# Side-chain swaps in a nanobody against an Actinomycetota protein

The target was a virulence factor domain-containing protein from Actinomycetota.

Target sequence: MSRRRTAELVVIWWRDIPAQVNAQLGRERHQIVLPERFQRAIDRAKRKAGITTAAADVAQWRRRSRPLTGDPAEAAAGEARRLEELYDRSRLARIAANGGHDPAGAESPHDTAPAASSPTPPSPEEIP

Starting nanobody, numbered sequentially like the target: QVQLVESGGGLVQPGGSLRLSCAASGFTDDFYVEGWFRQDPGKEREFVAALLSFNGKTAYADSVKGRFTISRDNAKNTLYLQMNNPKPEDTAVYYCARNEWVGGPLEAEGFDYWGQGTQVTVSS

Predicted structure:
Amino acid sequence: MSRRRTAELVVIWWRDIPAQVNAQLGRERHQIVLPERFQRAIDRAKRKAGITTAAADVAQWRRRSRPLTGDPAEAAAGEARRLEELYDRSRLARIAANGGHDPAGAESPHDTAPAASSPTPPSPEEIP
Amino acid sequence: QVQLVESGGGLVQPGGSLRLSCAASGFTDDFYVEGWFRQDPGKEREFVAALLSFNGKTAYADSVKGRFTISRDNAKNTLYLQMNNPKPEDTAVYYCARNEWVGGPLEAEGFDYWGQGTQVTVSS
């Protein structure tokens, strides 16, 4: 591990709705704001949840981060694309109608079990 | 190398005003939350106000809403707390704090960098 710093991939969420992806390694910085439909879903969720003050809004933002490998710009773009595909219009509409909370995920337009698709393998977690 | 330095504390009369400043230096991240906390002796630090860099949103504790205003001068890299109409219960050491990379919970545990504090005393 480098002693200087670890590159991070960070997704900024409003409750369960993603808003932007950030990647940083040293002075190299990449921010991708997700398409406007994500902000519209957040705005709708705020209304559904009765979040009418800036104080209540600010408290709902969440950070989720992980160490990244490879090029930060490519990692940020890949994560943004993944989130755009995972959170299609129908899923965003359901989350927004539920005040920004994603139901348990028992049913999703993307959960159809394709028989022949090459699955994206999950990264193995090897940290003891 | 990174540093937060508060100034502007002191004695103020109830109903008066005071402005606290927090000069930041050495930070290179454009994505952060800055905030003010305060602490009485023997008590935990209490959230006062926060400002999010990435969307400009602000938040206030109910006890100071309408009286205190958080703001930032980006050219001076300085965070402010304008304290209008202070009350004796606002007496405390005020701390400036920053959490890089995130908007998140507005709790002391969520902030990575802290100033040394500045005393504000509101005469009774």

All structures and changes in binding described here were computed, and none was measured.

## Trial 1: Position 59

The variant with arginine in place of Ala59, in the binder's CDR2 loop, was predicted to lower affinity. The alanine had rested against Ala55 and Val58 on a target helix. With arginine, no reliable bound structure emerged, so its contacts could not be read. A long, charged side chain was probably hard to accommodate on this small nonpolar patch. The starting design was kept.

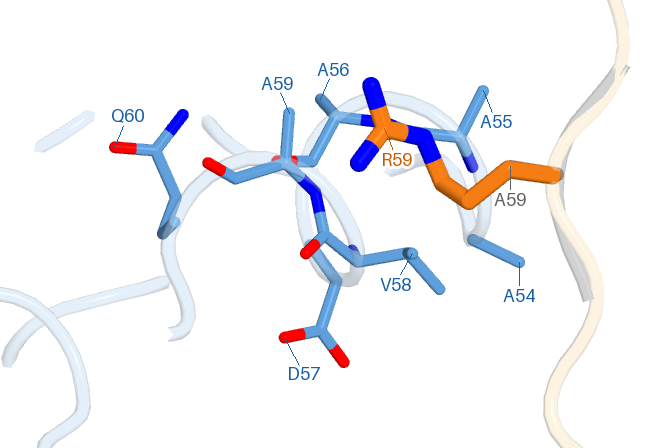
Arginine (orange) in place of binder Ala59 (gray), laid onto the earlier pose, with target residues Ala54 to Gln60 in blue. These views use one predicted model apiece and draw its polar contacts as dashes; the text goes by what most predictions agree on, which may be fewer bonds.

## Trial 2: Position 106

With valine in place of Leu106 in CDR3, the binder was expected to grip about as tightly as before. Leucine had packed against target Val58, and valine touched both Val58 and Ala55 as the binder shifted. Binder Phe31 gained contact with target Val10, Ile12 and Arg63, while binder Ala59 lost target Ala55. Either aliphatic side chain seemed to suit the helix, and the swap was not adopted.

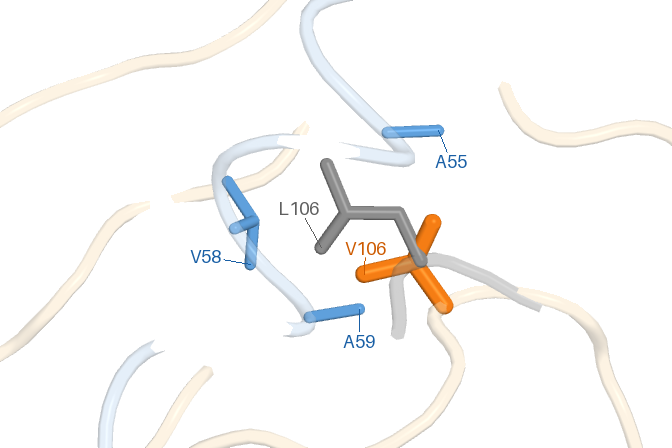
Valine in place of binder Leu106, overlaid on the new pose beside target Ala55, Val58 and Ala59.

## Trial 3: Position 32

As a result of leucine in place of Tyr32 in CDR1, predicted affinity increased greatly. The tyrosine had made no consistent contact with the target, whereas leucine settled against the strand residues Trp61, Arg62 and Arg63. Arginine has a hydrocarbon stem beneath its charged tip, so this stretch can offer a nonpolar surface despite its charge.

In the shifted pose, binder Asp30 formed a salt bridge with target Arg63, and binder Trp101 made a backbone-to-backbone hydrogen bond with the same residue. Leucine probably fitted where the larger, rigid ring could not, helping these polar groups meet. This variant became the best design so far.

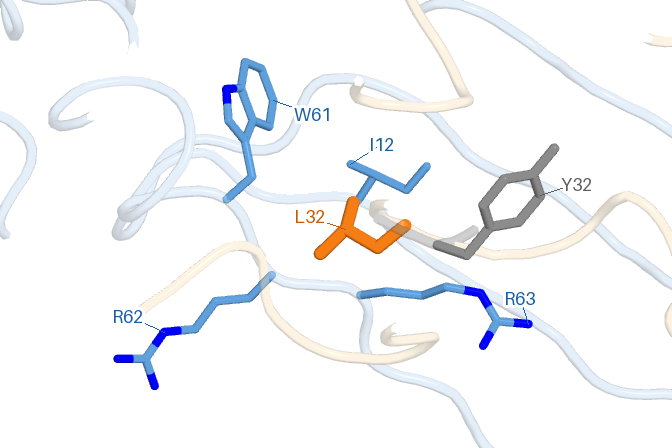
Leucine in place of binder Tyr32, overlaid on the new pose beside target Ile12, Trp61, Arg62 and Arg63.

## Trial 4: Position 30

Threonine in place of Asp30 in CDR1 weakened predicted binding. Threonine packed against target Arg63 and hydrogen-bonded to it, but being neutral it could not keep the aspartate's salt bridge. The backbone hydrogen bonds linking binder Glu100 and Trp101 to Arg63 also disappeared. The charge pair, and the CDR3 bonds that accompanied it, were apparently worth more than their replacements. Asp30 stayed.

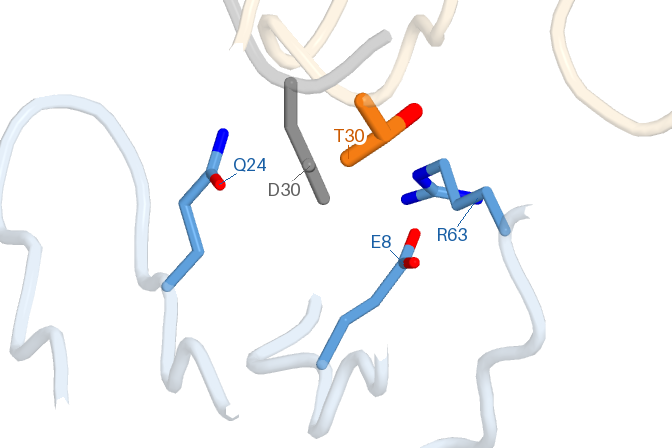
Threonine in place of binder Asp30, overlaid on the new pose beside target Glu8, Gln24 and Arg63.

## Trial 5: Positions 32 and 104

Tyrosine in place of Leu32 was tried together with serine in place of Gly104 in CDR3, and modelled binding dropped. Tyrosine gave up the leucine's packing on target Trp61, Arg62 and Arg63. Serine only grazed target Ala59, much as glycine had grazed Val58 and Ala59.

The binder moved, and its Asp30 salt bridge and Trp101 backbone bond to target Arg63 were lost. Binder Asp29 paired with that arginine instead, and Phe31 packed against it and target Asn22. Trial 3 made the tyrosine the likelier cause, although this trial could not separate the swaps. Neither was carried forward.

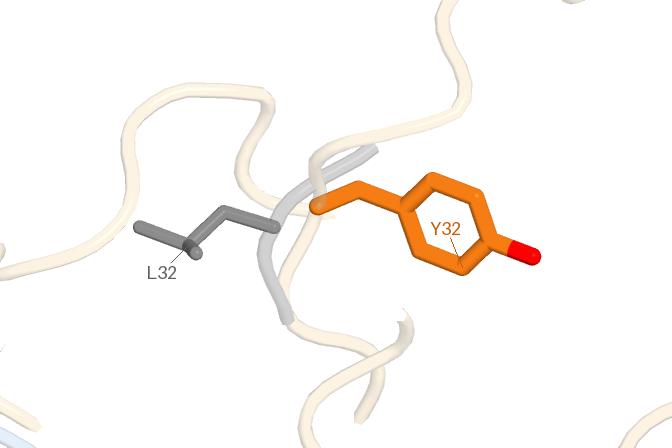
Tyrosine in place of binder Leu32, overlaid on the new pose, with no target residue near enough to be drawn.

## Trial 6: Position 102

With glutamate in place of Val102 in CDR3, interaction with the target was predicted to be more favourable. The pose shifted, but both side chains packed against target Arg62 and no new salt bridge appeared, so the contacts did not explain the gain. A negative charge may simply have suited the neighbourhood of target Arg62, Arg63 and Arg64. The variant, carrying Leu32 and Glu102, became the best design so far.

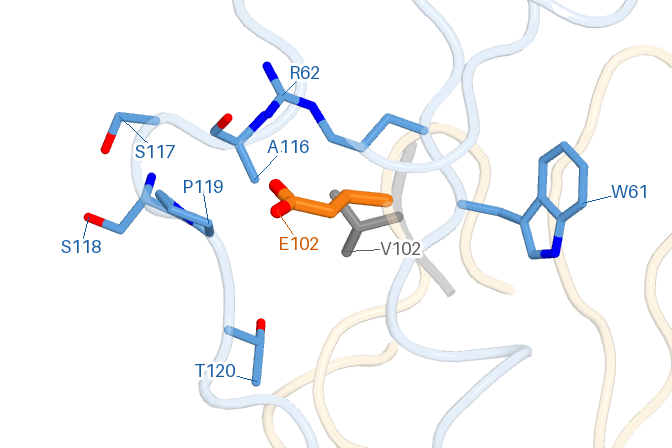
Glutamate in place of binder Val102, overlaid on the new pose beside target Trp61, Arg62 and Ala116 to Thr120.

## Trial 7: Position 104

The variant with tryptophan in place of Gly104 was predicted to lower affinity sharply. In the best design so far, the glycine's backbone hydrogen-bonded to the backbone of target Ala59. Tryptophan packed against Ala59 and Arg62 but lost that bond. The pose also changed, and binder Trp101 lost its backbone bond to target Arg63 and its packing on Arg63 and Ser65. The bulky ring probably displaced a loop that had lain close to the target, and it was not kept.

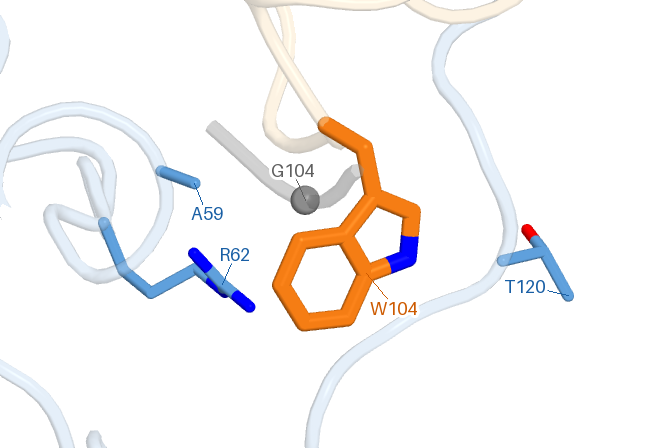
Tryptophan in place of binder Gly104, beside target Ala59, Arg62 and Thr120.

## Trial 8: Positions 52 and 104

With glycine in place of Leu52 in CDR2 and aspartate in place of Gly104, the binder was expected to grip far more loosely than the best design so far. Leucine had packed against target Val58 and Trp61, and Gly104 had bonded to the backbone of target Ala59. The variant gave no dependable pose. Removing a hydrophobic side chain and bringing a charge close to the helix could each have been costly, but their shares were unknown. Both swaps were dropped.

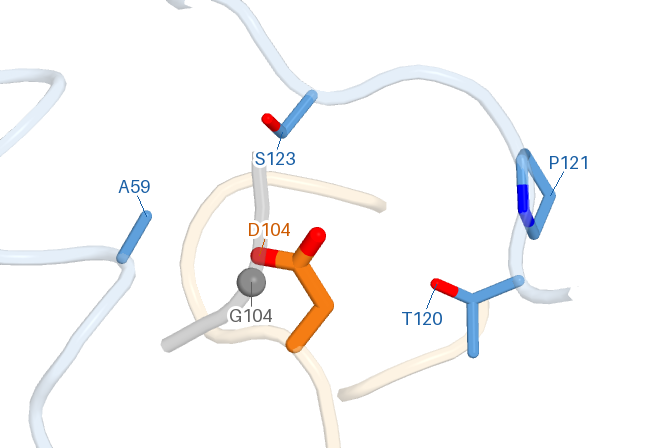
Aspartate in place of binder Gly104, beside target Ala59, Thr120, Pro121 and Ser123.

## Trial 9: Position 32

As a result of tyrosine in place of Leu32, this time alone, predicted affinity decreased greatly. Tyrosine again found no lasting contact where leucine had packed on target Trp61, Arg62 and Arg63. The binder shifted, bringing its Phe31 against target Ile12, Asn22 and Arg63. It lost the salt bridge from its Asp29 to target Arg29 and the backbone bond from its Glu100 to target Arg63.

Binder Asp30 also moved away from the like charge of target Glu8, but any relief was evidently too small to compensate. The result mirrored trial 3, and Leu32 stayed.

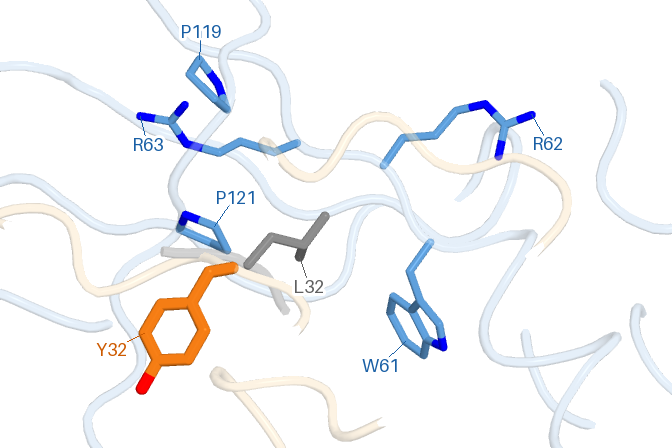
Tyrosine in place of binder Leu32, shown with target Trp61, Arg62, Arg63, Pro119 and Pro121.

## Trial 10: Position 105

Serine in place of Pro105 in CDR3 weakened modelled binding. Both residues only brushed target Ala59, and the differences lay elsewhere in the shifted pose. Binder Trp101 and Gly103 lost their backbone bonds to target Arg63 and Trp61, respectively, and Trp101 came away from target Ser65. Binder Ala59 gained packing on target Val58. Proline restricts the backbone, so it may have held the loop in a shape suited to the target strand. It was retained.

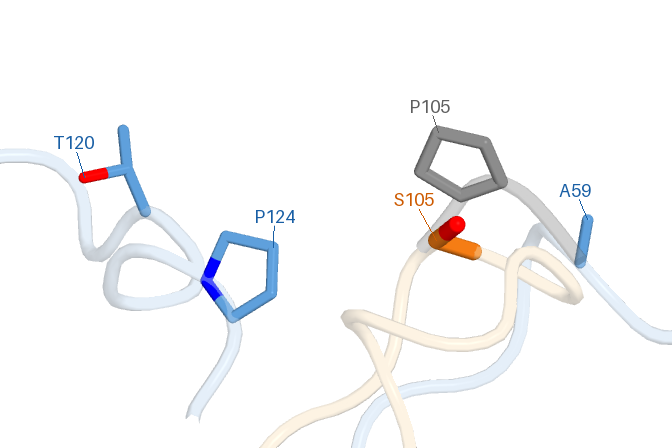
Serine in place of binder Pro105, beside target Ala59, Thr120 and Pro124.

## Trial 11: Position 59

Glycine was tried in place of binder Ala59, and computed binding dropped steeply. The alanine had packed against target Ala54 and Ala55, while glycine made only glancing contact with these and Val58. The pose moved, and binder Asp29 lost its salt bridge to target Arg29. Together with trial 1, this suggested a close fit in which a methyl group was useful but a long, charged chain was unwelcome. Ala59 stayed.

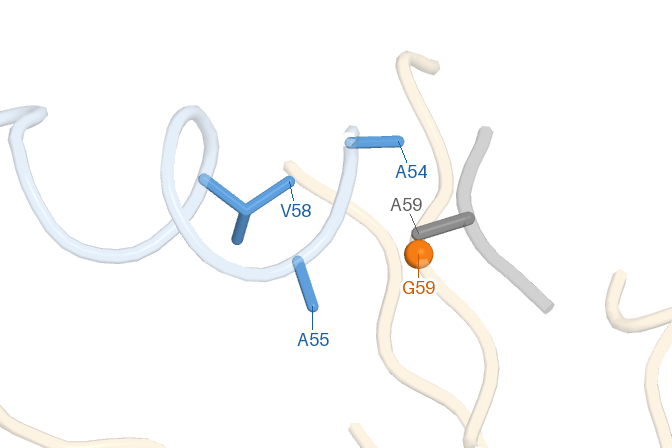
Glycine in place of binder Ala59, beside target Ala54, Ala55 and Val58.

## Trial 12: Position 104

With leucine in place of Gly104, interaction with the target was predicted to be less favourable. The backbone bond to target Ala59 was lost, and leucine scarcely touched that residue. The penalty was smaller than with tryptophan, consistent with a less bulky side chain disturbing the loop less. The swap was not adopted.

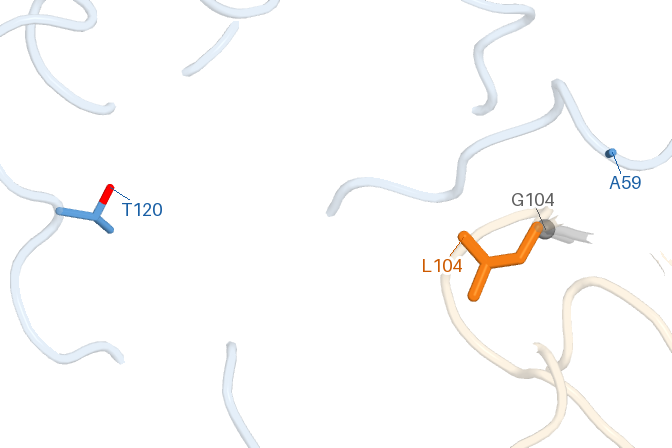
Leucine in place of binder Gly104, beside target Ala59 and Thr120.

## Trial 13: Position 55

The variant with isoleucine in place of Asn55 in CDR2 was predicted to lower affinity greatly. Asparagine had lain at the edge of target Trp61, and isoleucine packed against it. However, the binder moved, its Leu32 lost Trp61, and its Glu100 lost the backbone bond to target Arg63. Binder Asp30 left target Glu8 and paired with target Arg29. The new hydrophobic contact seemed to come at the expense of a more useful arrangement, so Asn55 stayed.

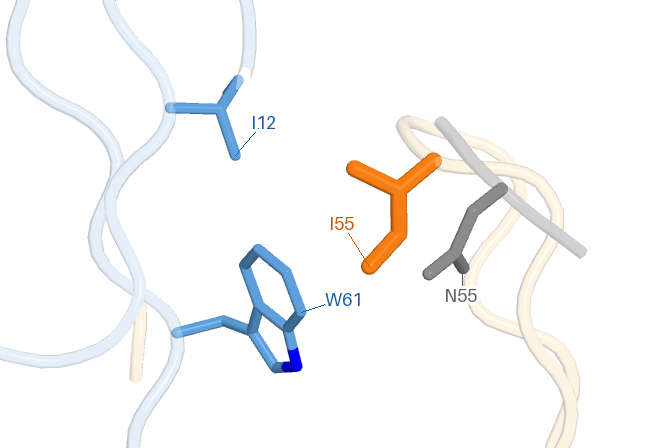
Isoleucine in place of binder Asn55, beside target Ile12 and Trp61.

## Trial 14: Position 32

With alanine in place of Leu32, the binder was expected to grip far more loosely than the best design so far. Alanine kept none of the packing on target Trp61, Arg62 and Arg63. As in trial 9, the pose shifted, and binder Asp29, Asp30 and Glu100 parted from target Arg29, Glu8 and Arg63, respectively. Alanine was probably too short to reach the strand, so leucine's advantage seemed to go beyond removing the tyrosine ring. Leu32 was kept.

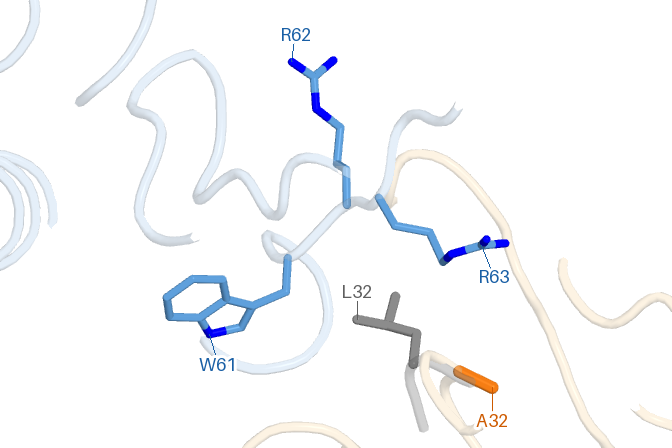
Alanine in place of binder Leu32, shown with target Trp61, Arg62 and Arg63.

## Trial 15: Positions 101 and 104

As a result of glycine in place of Trp101 and serine in place of Gly104, both in CDR3, predicted affinity increased greatly. Tryptophan had packed on target Arg63 and Ser65 and bonded to the Arg63 backbone, whereas glycine only skimmed Arg63. At position 104, the backbone bond to target Ala59 gave way to a faint contact with Arg62.

In the new pose, binder Glu102 left target Arg62, packed against Arg64 and hydrogen-bonded to the backbone of Ser65. Binder Gly103 lost its backbone bond to target Trp61, and binder Ala59 traded target Ala54 for Val58. The loop may have been freed to seat Glu102 farther along the strand, although the contacts hardly accounted for so large a gain. Neither swap was tested alone, so the credit belonged to the pair. This variant became the best design so far.

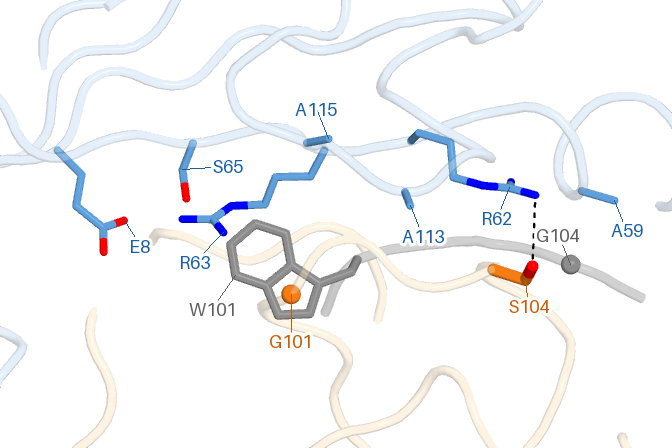
Glycine in place of binder Trp101 and serine in place of Gly104, with target residues including Ala59, Arg62, Arg63 and Ser65.

## Trial 16: Position 29

Glycine in place of Asp29 in CDR1 left predicted binding about as it was. In this design, the aspartate had packed against target Arg29 without forming a salt bridge. Glycine lightly touched target Gln24, and binder Asp30 gained a backbone hydrogen bond to that glutamine. The aspartate may have contributed little here, or the new bond may have offset its loss. The swap was not carried forward.

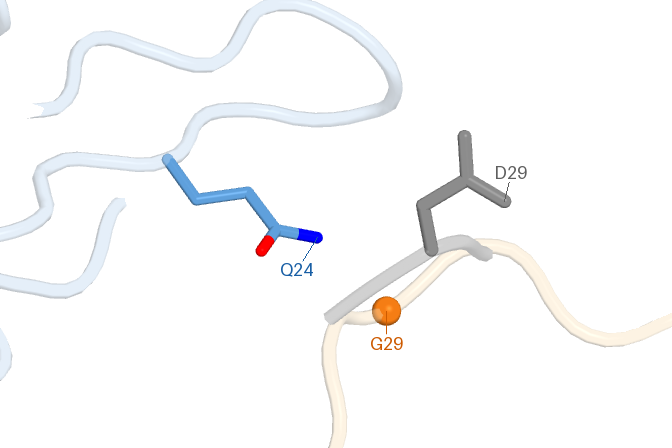
Glycine in place of binder Asp29, overlaid on the new pose beside target Gln24.

## Trial 17: Positions 106 and 113

Isoleucine in place of Leu106 was tried with tryptophan in place of Tyr113, both in CDR3, and modelled binding held roughly steady. Leucine had covered target Ala55, Val58 and Ala59, while isoleucine kept only Ala59. Tryptophan reached target Met1, where tyrosine had had no regular partner. Binder Asp29 gained a backbone bond to target Arg29, and binder Glu102 gained packing on target Arg63. The gains and losses may have cancelled, or may all have been minor. Neither swap was adopted.

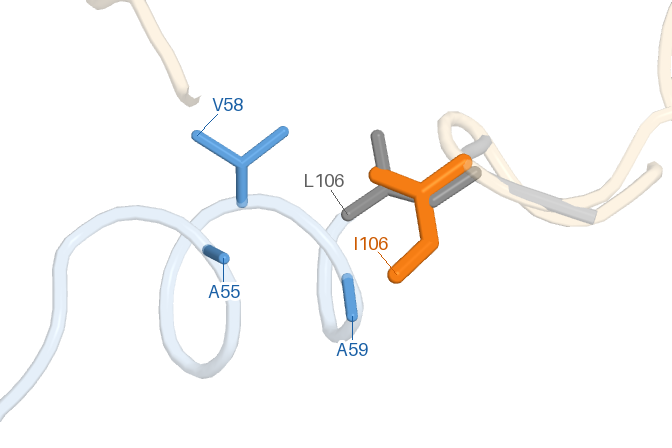
Isoleucine in place of binder Leu106, beside target Ala55, Val58 and Ala59.

## The final design

The best design overall came from trial 15. It differed from the start by Leu32, Gly101, Glu102 and Ser104, had a confidently modelled interface, and was predicted to bind far more strongly.

Final sequence: QVQLVESGGGLVQPGGSLRLSCAASGFTDDFLVEGWFRQDPGKEREFVAALLSFNGKTAYADSVKGRFTISRDNAKNTLYLQMNNPKPEDTAVYYCARNEGEGSPLEAEGFDYWGQGTQVTVSS

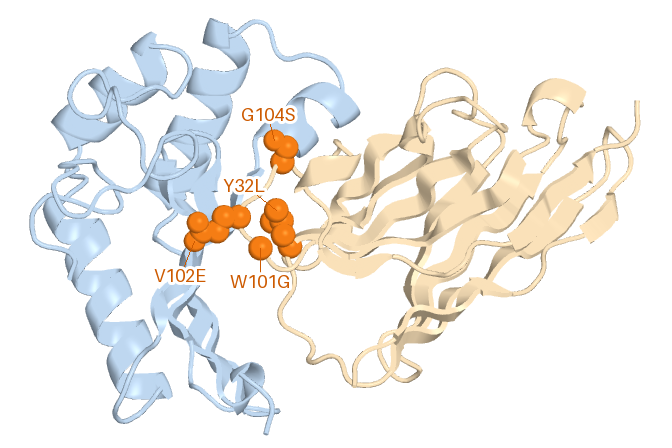
The whole final complex, with the target pale blue, the binder pale orange and the side chains that differ from the start as orange spheres.

## What the predictions favoured

On the target strand from Trp61 to Ser65, the predictions favoured a medium-sized aliphatic side chain at binder position 32, where leucine far surpassed tyrosine and alanine. They also favoured acidic residues nearby: Asp30 paired with target Arg63, and Glu102 lay along Arg64 and Ser65. Binder Glu100 added a backbone bond to Arg63.

On the target helix around Ala55, Val58 and Ala59, they favoured compact nonpolar contacts. Alanine was preferred at binder position 59, while position 106 accepted valine as well as leucine in the starting design. Binder Leu52 spanned target Val58 and Trp61, Phe54 packed on target Ile12, Gln20 and Trp61, and Lys57 paired with target Asp57, although none of these binder residues was varied alone.

Within CDR3, the predictions favoured proline at 105 and a small residue at 104, with serine succeeding in the company of Gly101. They argued against bulk at binder position 104, arginine or glycine at 59, threonine at 30 and isoleucine at 55. Added packing tended to lower predicted binding when it came at the cost of the binder's existing hold on the target strand.